# Fitting a minibinder to a Corynebacterium AAA+ ATPase domain

A phenylalanine sits among leucines and valines where a sheet meets a helix in the target, an AAA+ ATPase domain-containing protein from Corynebacterium. A 66-residue minibinder is modelled against this site. All structures and effects on binding described here come from computation, and none has been measured.

Target sequence: MVTMNRLIVFAGLPGVGKTHLARQLAATLHAVYLRIDALESPFTPFGDLRDFGYRSASNVARENLLLGHDVIIDAVNPLHCTRAIFVDLAAEMDIRLIQFECVLRDVDLHRRRVSQRHRSDPTTPNWDDAMRCACELYQQWDEDIDGKRVVVDTALG

Starting binder: MIDETFKLSDYKSFRTELIQEPSGQLIAKLRMDSKKGDFTPDESDIIKTAYAKVEVAAIKEVERQQ

Modelled complex:
């Protein structure tokens, strides 16, 4: 059976602009919007959550996809294993998967965006933490493993 | 695919693109240019609306290829 609903997954480092884009798309499509950081933040005091937020988002996404809603996941989505959670969900449900990988190549702009967001919302990472994520935790996208994606590139000129 | 430039004022513009590279890779681009001042909330809303259309077009192209 062909369905109209879609699972749309954003990936990208903190501060590349993906949350702004994901929210605007959710408003345009009237999609269910699930942000991993929002799912995880109440539980941060309880220790290392590993992939708990991703698995929880997958469970909630499944229920909403069954109801016929489009679902947007707003995440860093840094690892083959976190990406696989949503690839597997879409395959299990036989629904369309659209993946957006958000990049921002201007390092000075990236640093300014991360720092400004951290000042406004201290629950978001500062620049040092974002760079640690980039250097240590973000695996290069491999379409043979992670599936196809659309690259989203934003910059001020 | 898509390549549109929008003039908001003498000093502010933005460009939206949906392109496919020779490799087959789809790329959605947004560039915002301001020579004077920050973008206002109204200008930001215009940019967001235009870019959402590029994202929708990208989704449709992915669906066509599936």
């Amino acid at each position: 059976m062909v369905t109209m609903n879609r699972l749309i997954v954003f990936a990208g480092l903190p501060g590349v602009g993906k949350t702004h884009l994901a929210r605007q798309l959710a408003a345009t499509l009237h999609a269910v919007y699930l942000r991993i950081d929002a799912l995880e933040s109440p539980f941060t005091p309880f220790g290392d959550l590993r992939d708990f937020g991703y698995r929880s988002a997958s469970n909630v996404a499944r229920e909403n996809l069954l109801l016929g809603h489009d679902v947007i996941i707003d995440a860093v989505n840094p690892l083959h294993c976190t990406r696989a959670i949503f690839v597997d969900l879409a395959a299990e449900m036989d629904i369309r998967l659209i993946q957006f990988e958000c990049v921002l190549r201007d390092v000075d702009l990236h640093r300014r965006r991360v720092s400004q967001r951290h000042r406004s919302d201290p629950t978001t990472p500062n620049w040092d933490d974002a760079m640690r994520c980039a250097c240590e935790l973000y695996q290069q996208w491999d379409e043979d493993i992670d599936g196809k994606r659309v690259v989203v590139d934003t910059a001020l000129g | 695919m898509i390549d549109e430039t929008f003039k908001l004022s003498d000093y502010k513009s933005f460009r939206t693109e949906l392109i496919q590279e020779p490799s087959g890779q789809l790329i959605a681009k947004l560039r915002m240019d301001s020579k004077k001042g920050d973008f206002t909330p109204d200008e930001s809303d215009i940019i967001k609306t235009a870019y959402a259309k590029v994202e929708v077009a990208a989704i449709k192209e992915v669906e066509r290829q599936q």

At the start, the binder's third strand pairs backbone to backbone with the target strand from Val151 to Ala155. The binder's helix lies across target Leu21, Leu25, Ile98 and that phenylalanine, Phe100. Every swap is in the binder, and the contact partners named are the target's. Each mutant is built on the running best and compared with it, and its swaps carry forward only if it takes over that role.

## 1. Glu55→Arg + Gln66→Trp

Helix residue Glu55 rests on target Leu25 and Phe100, while terminal Gln66 grazes Arg96 and Leu97. What do arginine and tryptophan do here?

Predicted affinity is far lower, and no reliable binding arrangement emerges. A long, positive side chain may suit the greasy patch poorly, though the tryptophan could also be responsible.

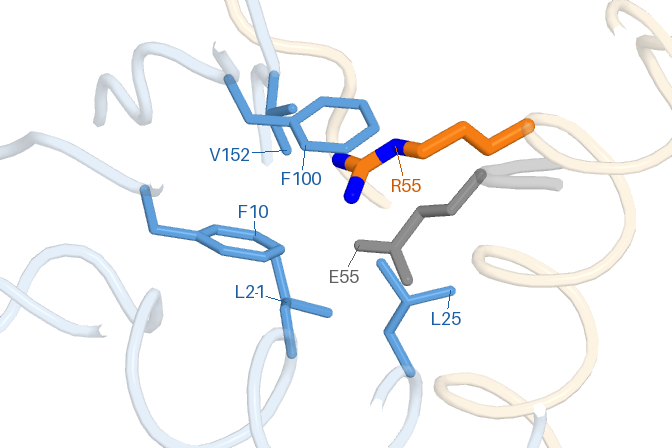
Glu55→Arg overlaid on the earlier pose, with the old side chain gray, the new one orange, and target residues including Leu25 and Phe100 blue. Throughout, dashed lines are the polar contacts of just the one model drawn; the discussion ignores those that don't recur across predictions.

## 2. Ala28→Arg + Leu30→Arg + Glu55→Asp

Binder Ala28 and Leu30 pair with the target strand and touch Val152 and Thr154, respectively. What if both become arginine while the acid facing Leu25 and Phe100 shortens?

Predicted affinity falls steeply, leaving the binder's placement uncertain. Bulky charges may disturb the strand pairing, but their effect cannot be separated from the aspartate's.

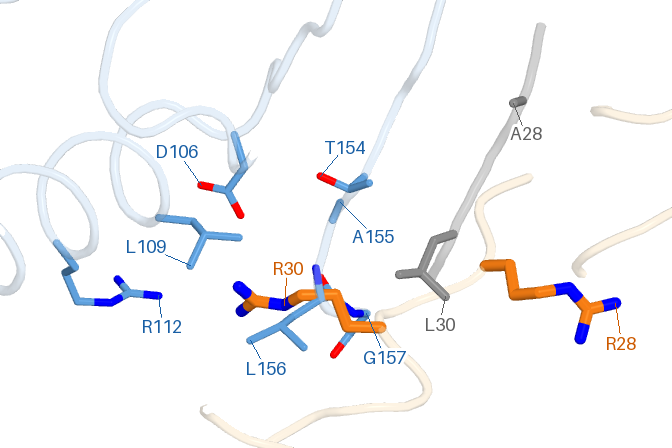
Ala28→Arg + Leu30→Arg overlaid on the earlier pose, near target Arg112, Thr154 and Leu156.

## 3. Lys29→Ile + Lys48→Phe + Tyr51→Phe

Strand residue Lys29 brushes target Asp153. On the binder's helix, Lys48 meets His20 and Gln24, and Tyr51 meets Leu21 and Val152. How does a more hydrophobic trio fare?

Its predicted affinity is much lower. Without a dependable model of the complex, the contacts cannot say which swap is responsible.

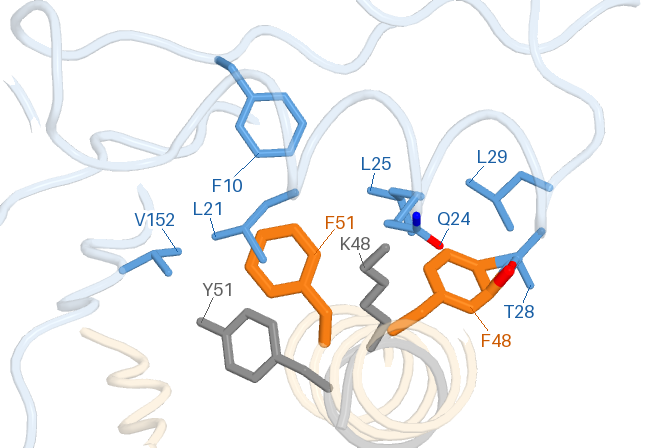
Lys48→Phe + Tyr51→Phe with target residues including Leu21, Gln24 and Val152.

## 4. Ala28→Ser + Met32→Gln + Glu55→Asn

On the binder's strand, Ala28 touches target Val152 and Met32 touches Leu156, while Glu55 faces Leu25 and Phe100 from the helix. What do neutral polar side chains bring?

They bring far lower predicted affinity and no trustworthy pose. Polar groups may be giving up water against these nonpolar partners without gaining hydrogen bonds in return.

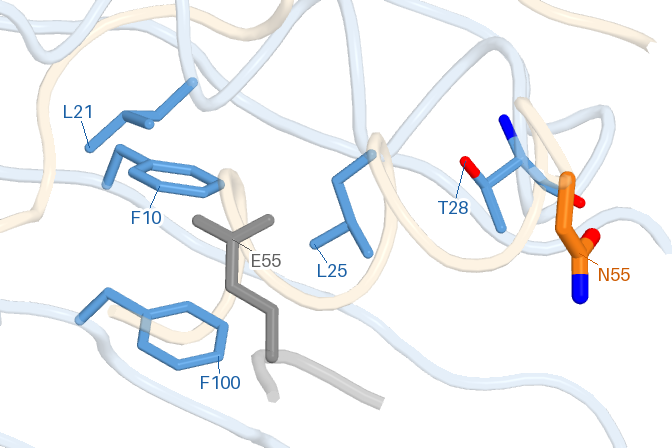
Glu55→Asn superimposed on the earlier pose, beside target Leu21, Leu25 and Phe100.

## 5. Met32→Tyr

Binder Met32 shares a backbone hydrogen bond with target Ala155 and leans on Leu156. What happens with a ring at this end of the strand?

This swap alone sharply lowers predicted affinity, and the complex becomes uncertain. A rigid tyrosine perhaps cannot fit where flexible methionine does.

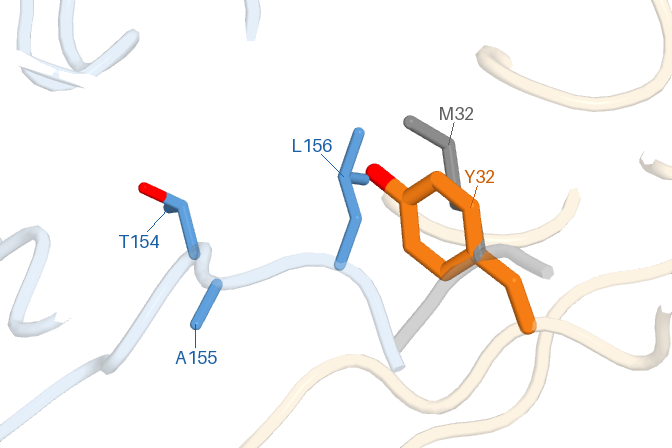
Met32→Tyr beside target Thr154, Ala155 and Leu156.

## 6. Lys48→Tyr + Thr49→Gly

In the binder's helix, Lys48 lies against target His20 and Gln24, and Thr49 just reaches Gln24. How do tyrosine and glycine compare?

Predicted affinity is higher, and this mutant becomes the running best. Tyr48 keeps the lysine's partners and adds Leu21, while Gly49 stays marginal. The ring's broader coverage of the target helix is the likelier cause, although neither swap is tested alone.

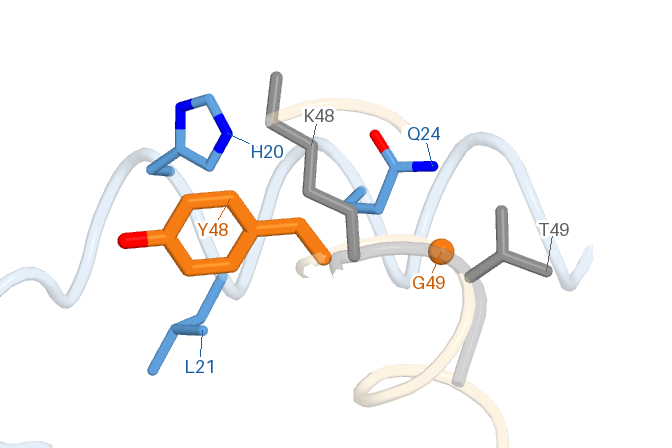
Lys48→Tyr + Thr49→Gly facing target His20, Leu21 and Gln24.

## 7. Lys29→Thr + Ser44→Leu

Binder Lys29 only skims target Asp153, and helix residue Ser44 has no lasting partner. What follows from changing these peripheral positions?

Predicted affinity drops a long way, and the binder cannot be placed reliably. The sparse original contacts do not explain it.

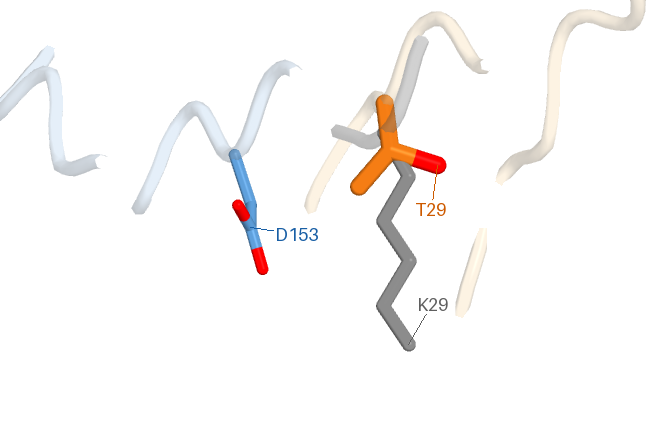
Lys29→Thr overlaid on the earlier pose, near target Asp153.

## 8. Lys29→Thr

What does the strand swap beside target Asp153 do alone, with binder Ser44 retained?

Predicted affinity is again far lower, with no settled pose. The threonine is therefore enough to cause the loss in this background, though so faint a contact offers no clear reason.

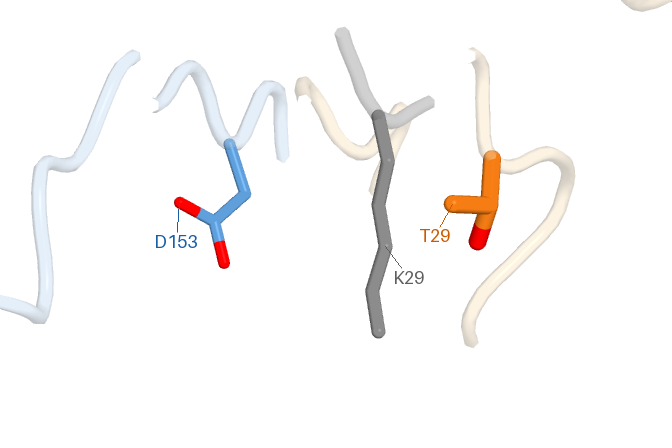
Lys29→Thr alone, superimposed on the earlier pose beside target Asp153.

## 9. Lys29→Ile + Asp33→Tyr

Strand residues Lys29 and Asp33 make glancing contact with target Asp153 and Gly157, respectively. How do isoleucine and tyrosine behave there?

Predicted affinity is about the same, so neither is kept. Ile29 remains marginal, and Tyr33 settles against Gly157, which probably offers little surface to bury. Losing the lysine is evidently not always costly.

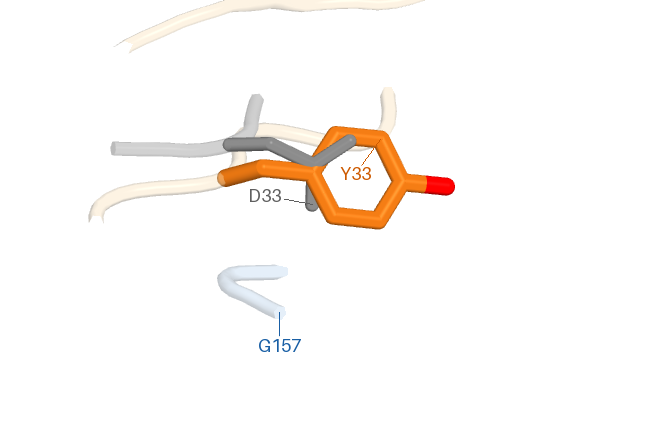
Asp33→Tyr next to target Gly157.

## 10. Ser9→Asn + Tyr48→Phe + Val62→Tyr

Ser9, on the binder's first strand, has no steady partner. On its helix, Tyr48 covers target His20, Leu21 and Gln24, and Val62 touches Ile98. What is the net effect of these swaps?

Predicted affinity is lower, despite new contacts. Phe48 adds Leu156, and Tyr62 adds Lys148, Arg149 and Val150, hydrogen-bonding to the Lys148 backbone. Meanwhile binder Leu30 trades Thr154 for Leu156, and Ala58 loses Val150. The bulky Tyr62 may shift the binder, or the hydroxyl at 48 may be missed.

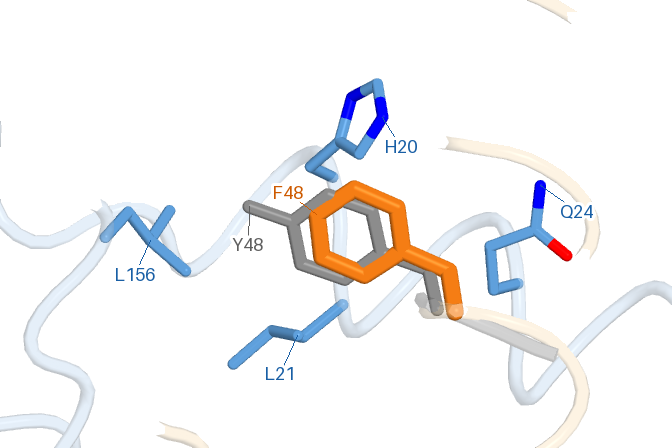
Tyr48→Phe among target His20, Leu21, Gln24 and Leu156.

## 11. Ser44→Leu

Helix residue Ser44 makes no persistent contact with the target. What does leucine do here by itself?

Predicted affinity is essentially unchanged. Leu44 finds no partner either, which supports attributing the loss in mutant 7 to Lys29→Thr.

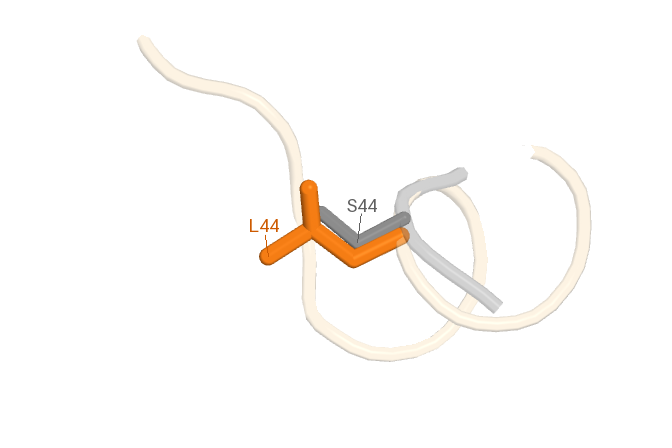
Ser44→Leu, with no target residue near enough to draw.

## 12. Tyr51→Phe

Helix residue Tyr51 sits against target Leu21 and Val152. What happens when its hydroxyl goes?

Predicted affinity rises, and Phe51 joins the running best. The ring keeps the same partners, so the gain plausibly comes from no longer burying a polar group among hydrocarbons. This swap was also in mutant 3, a reminder that a combination says little about each member.

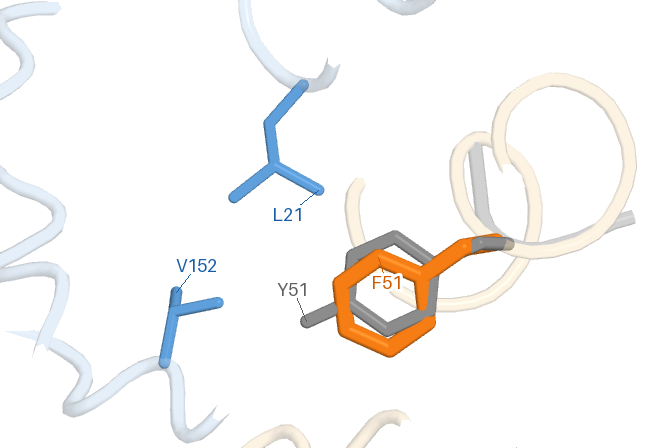
Tyr51→Phe against target Leu21 and Val152.

## 13. Lys29→Met + Tyr48→Asp

Binder Lys29 lightly touches target Asp153, while Tyr48 spreads over His20, Leu21 and Gln24. How do methionine and aspartate serve instead?

Predicted affinity is much lower, with no convincing pose. A short acid would give up the ring's packing and bring charge near Leu21, although the methionine may contribute too.

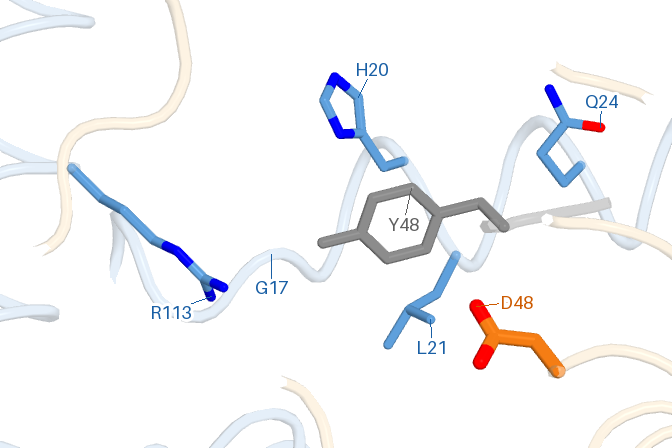
Tyr48→Asp overlaid on the earlier pose, near target His20, Leu21, Gln24 and Arg113.

## 14. Ile19→Arg + Lys29→Thr + Glu55→Leu

Ile19, on the binder's second strand, has no regular target contact. Lys29 grazes Asp153, and Glu55 lies on Leu25 and Phe100. What comes of changing all three?

Predicted affinity is higher, and all three swaps enter the running best. Leu55 reaches Phe10 and Leu21 as well as the old partners, while Arg19 stays clear and Thr29 stays marginal. Elsewhere, binder Asp45 gains a hydrogen bond to His20, Ala52 meets Leu25 and Val56 meets Leu29, though Tyr48 loses its packing on Gln24 and Ala58 on Val150.

Replacing a charge with leucine in a hydrophobic pocket is the probable driver, but it is not isolated. The contacts do not explain why Thr29, so costly in mutant 8, is tolerated here.

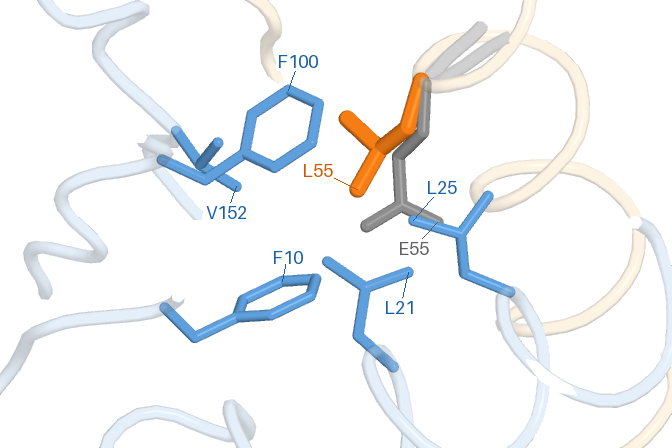
Glu55→Leu among target Phe10, Leu21, Leu25, Phe100 and Val152.

## 15. Ile47→Thr

Helix residue Ile47 has no steady partner on the target. What does a smaller, more polar side chain change?

Predicted affinity stays about level. Thr47 also makes no lasting contact, presumably because it points away from the interface.

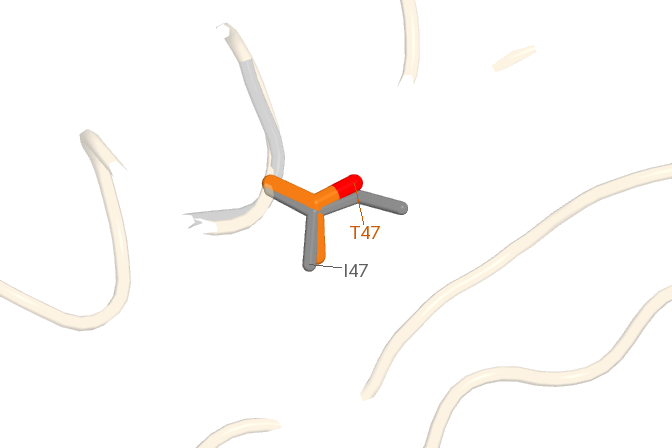
Ile47→Thr, with no target residue within drawing range.

## 16. Ser44→Thr

In the running best, helix residue Ser44 now brushes target His20. What is the effect of an extra methyl group?

Predicted affinity hardly moves, and serine stays. Thr44 does rest against His20, but this contact at the rim seems to be worth little.

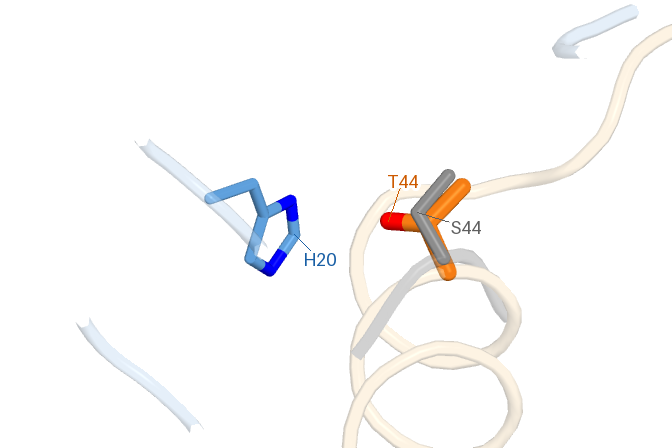
Ser44→Thr beside target His20.

## 17. Leu55→Met + Ala58→Tyr

Binder Leu55 nestles among target Phe10, Leu21, Leu25 and Phe100. A helical turn away, Ala58 scarcely reaches Phe100 and Val150. How do longer side chains fare?

They give lower predicted affinity. Met55 loses Phe10 and gains Val152, Tyr58 contacts Ile98, Phe100 and Val150, and binder Val62 moves from Ile98 to Arg96. Methionine may fill the pocket less well, or tyrosine may wedge the helix aside.

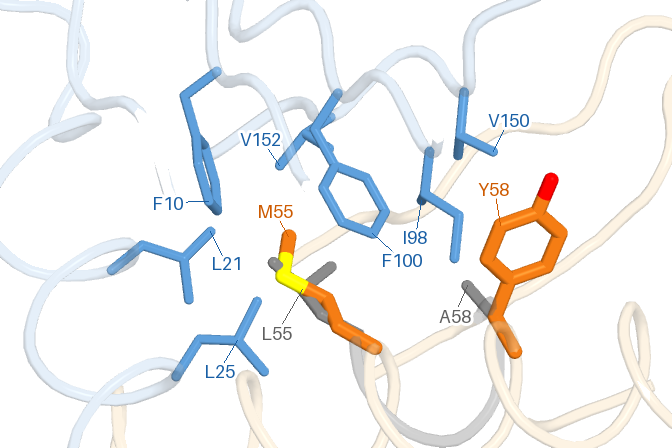
Leu55→Met + Ala58→Tyr with target residues including Phe10, Ile98, Phe100 and Val150.

## 18. Leu30→Gln + Glu63→Lys

Strand residue Leu30 touches target Thr154 and pairs with the backbone of Asp153 and Ala155. Helix residue Glu63 forms a salt bridge with Arg6 and lies against Arg96. What do an amide and a reversed charge do?

Predicted affinity goes down. Gln30 keeps the backbone bonds but loses Thr154. Lys63 still touches Arg96, but the salt bridge is gone and binder Ile59 also leaves Arg6. Both the lost packing and a positive charge beside arginines could contribute.

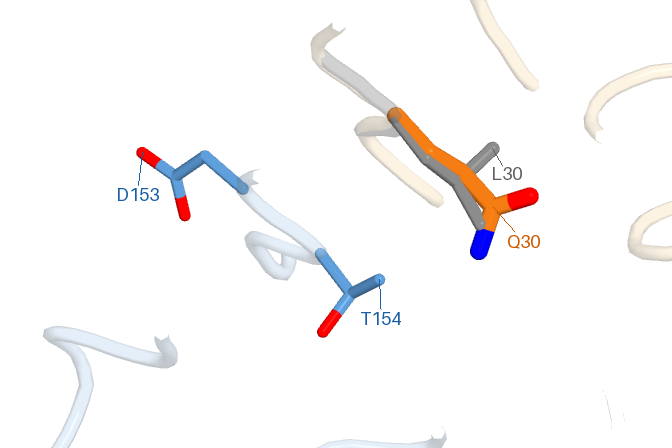
Leu30→Gln near target Asp153 and Thr154.

## 19. Ala28→Gly + Ala58→Glu + Ile59→Gln

Binder Ala28 pairs with target Val151 and Asp153. On the helix, Ala58 skims Phe100 and Val150, and Ile59 contacts Arg6, Ile98 and Phe100. What results from a glycine and two polar side chains?

Predicted affinity is far lower, and the binding arrangement is unresolved. Glycine may loosen the strand, while glutamate and glutamine probably match the hydrophobic surface around Phe100 poorly.

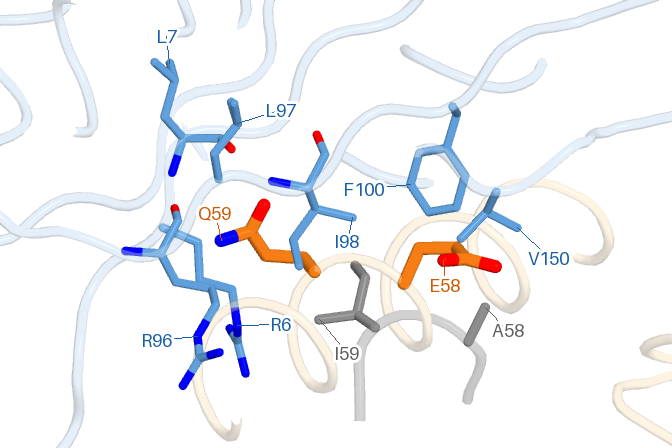
Ala58→Glu + Ile59→Gln overlaid on the earlier pose, near target Arg6, Ile98, Phe100 and Val150.

## The overall best

Mutant 14 ranks best, with far higher predicted affinity than the start and a confidently modelled interface. It carries Ile19→Arg + Lys29→Thr + Lys48→Tyr + Thr49→Gly + Tyr51→Phe + Glu55→Leu.

Final binder: MIDETFKLSDYKSFRTELRQEPSGQLIATLRMDSKKGDFTPDESDIIYGAFAKVLVAAIKEVERQQ

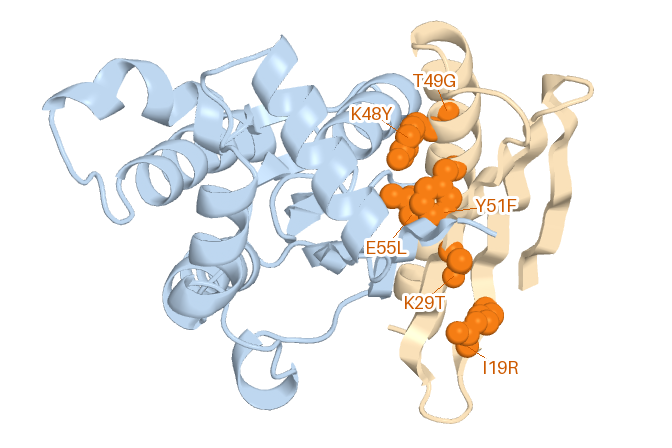
The final complex, with the target pale blue, the binder pale orange, and side chains that differ from the start as orange spheres.

## What this target wants from a binder

The predictions favor a paired strand beside a helix with a hydrophobic face. Binder Leu26, Ala28, Leu30 and Met32 supply backbone hydrogen bonds along target Val151 to Gly157, and binder Gln25 bonds to Arg149.

On the helix, they favor tyrosine at 48 against target His20 and Leu21, phenylalanine at 51 against Leu21 and Val152, and leucine at 55 in the pocket of Phe10, Leu21, Leu25 and Phe100. Of these preferences, only the one at 51 rests on a lone swap. Branched hydrophobic residues at 59 and 62 cover target Ile98, and acids flank this face, with binder Asp45 meeting His20 and Glu63 meeting Arg6.

The predictions disfavor tyrosine at 32. Less certainly, since the swaps come in groups, they disfavor charged or polar side chains at 28, 30, 55 and 59, an acid at 48, large rings at 58 and 62, and a positive charge at 63. Position 29 depends on its background, while the lone swaps at 44 and 47 make little difference. Across this site, matching the target's chemistry appears to matter more for predicted affinity than simply adding contacts.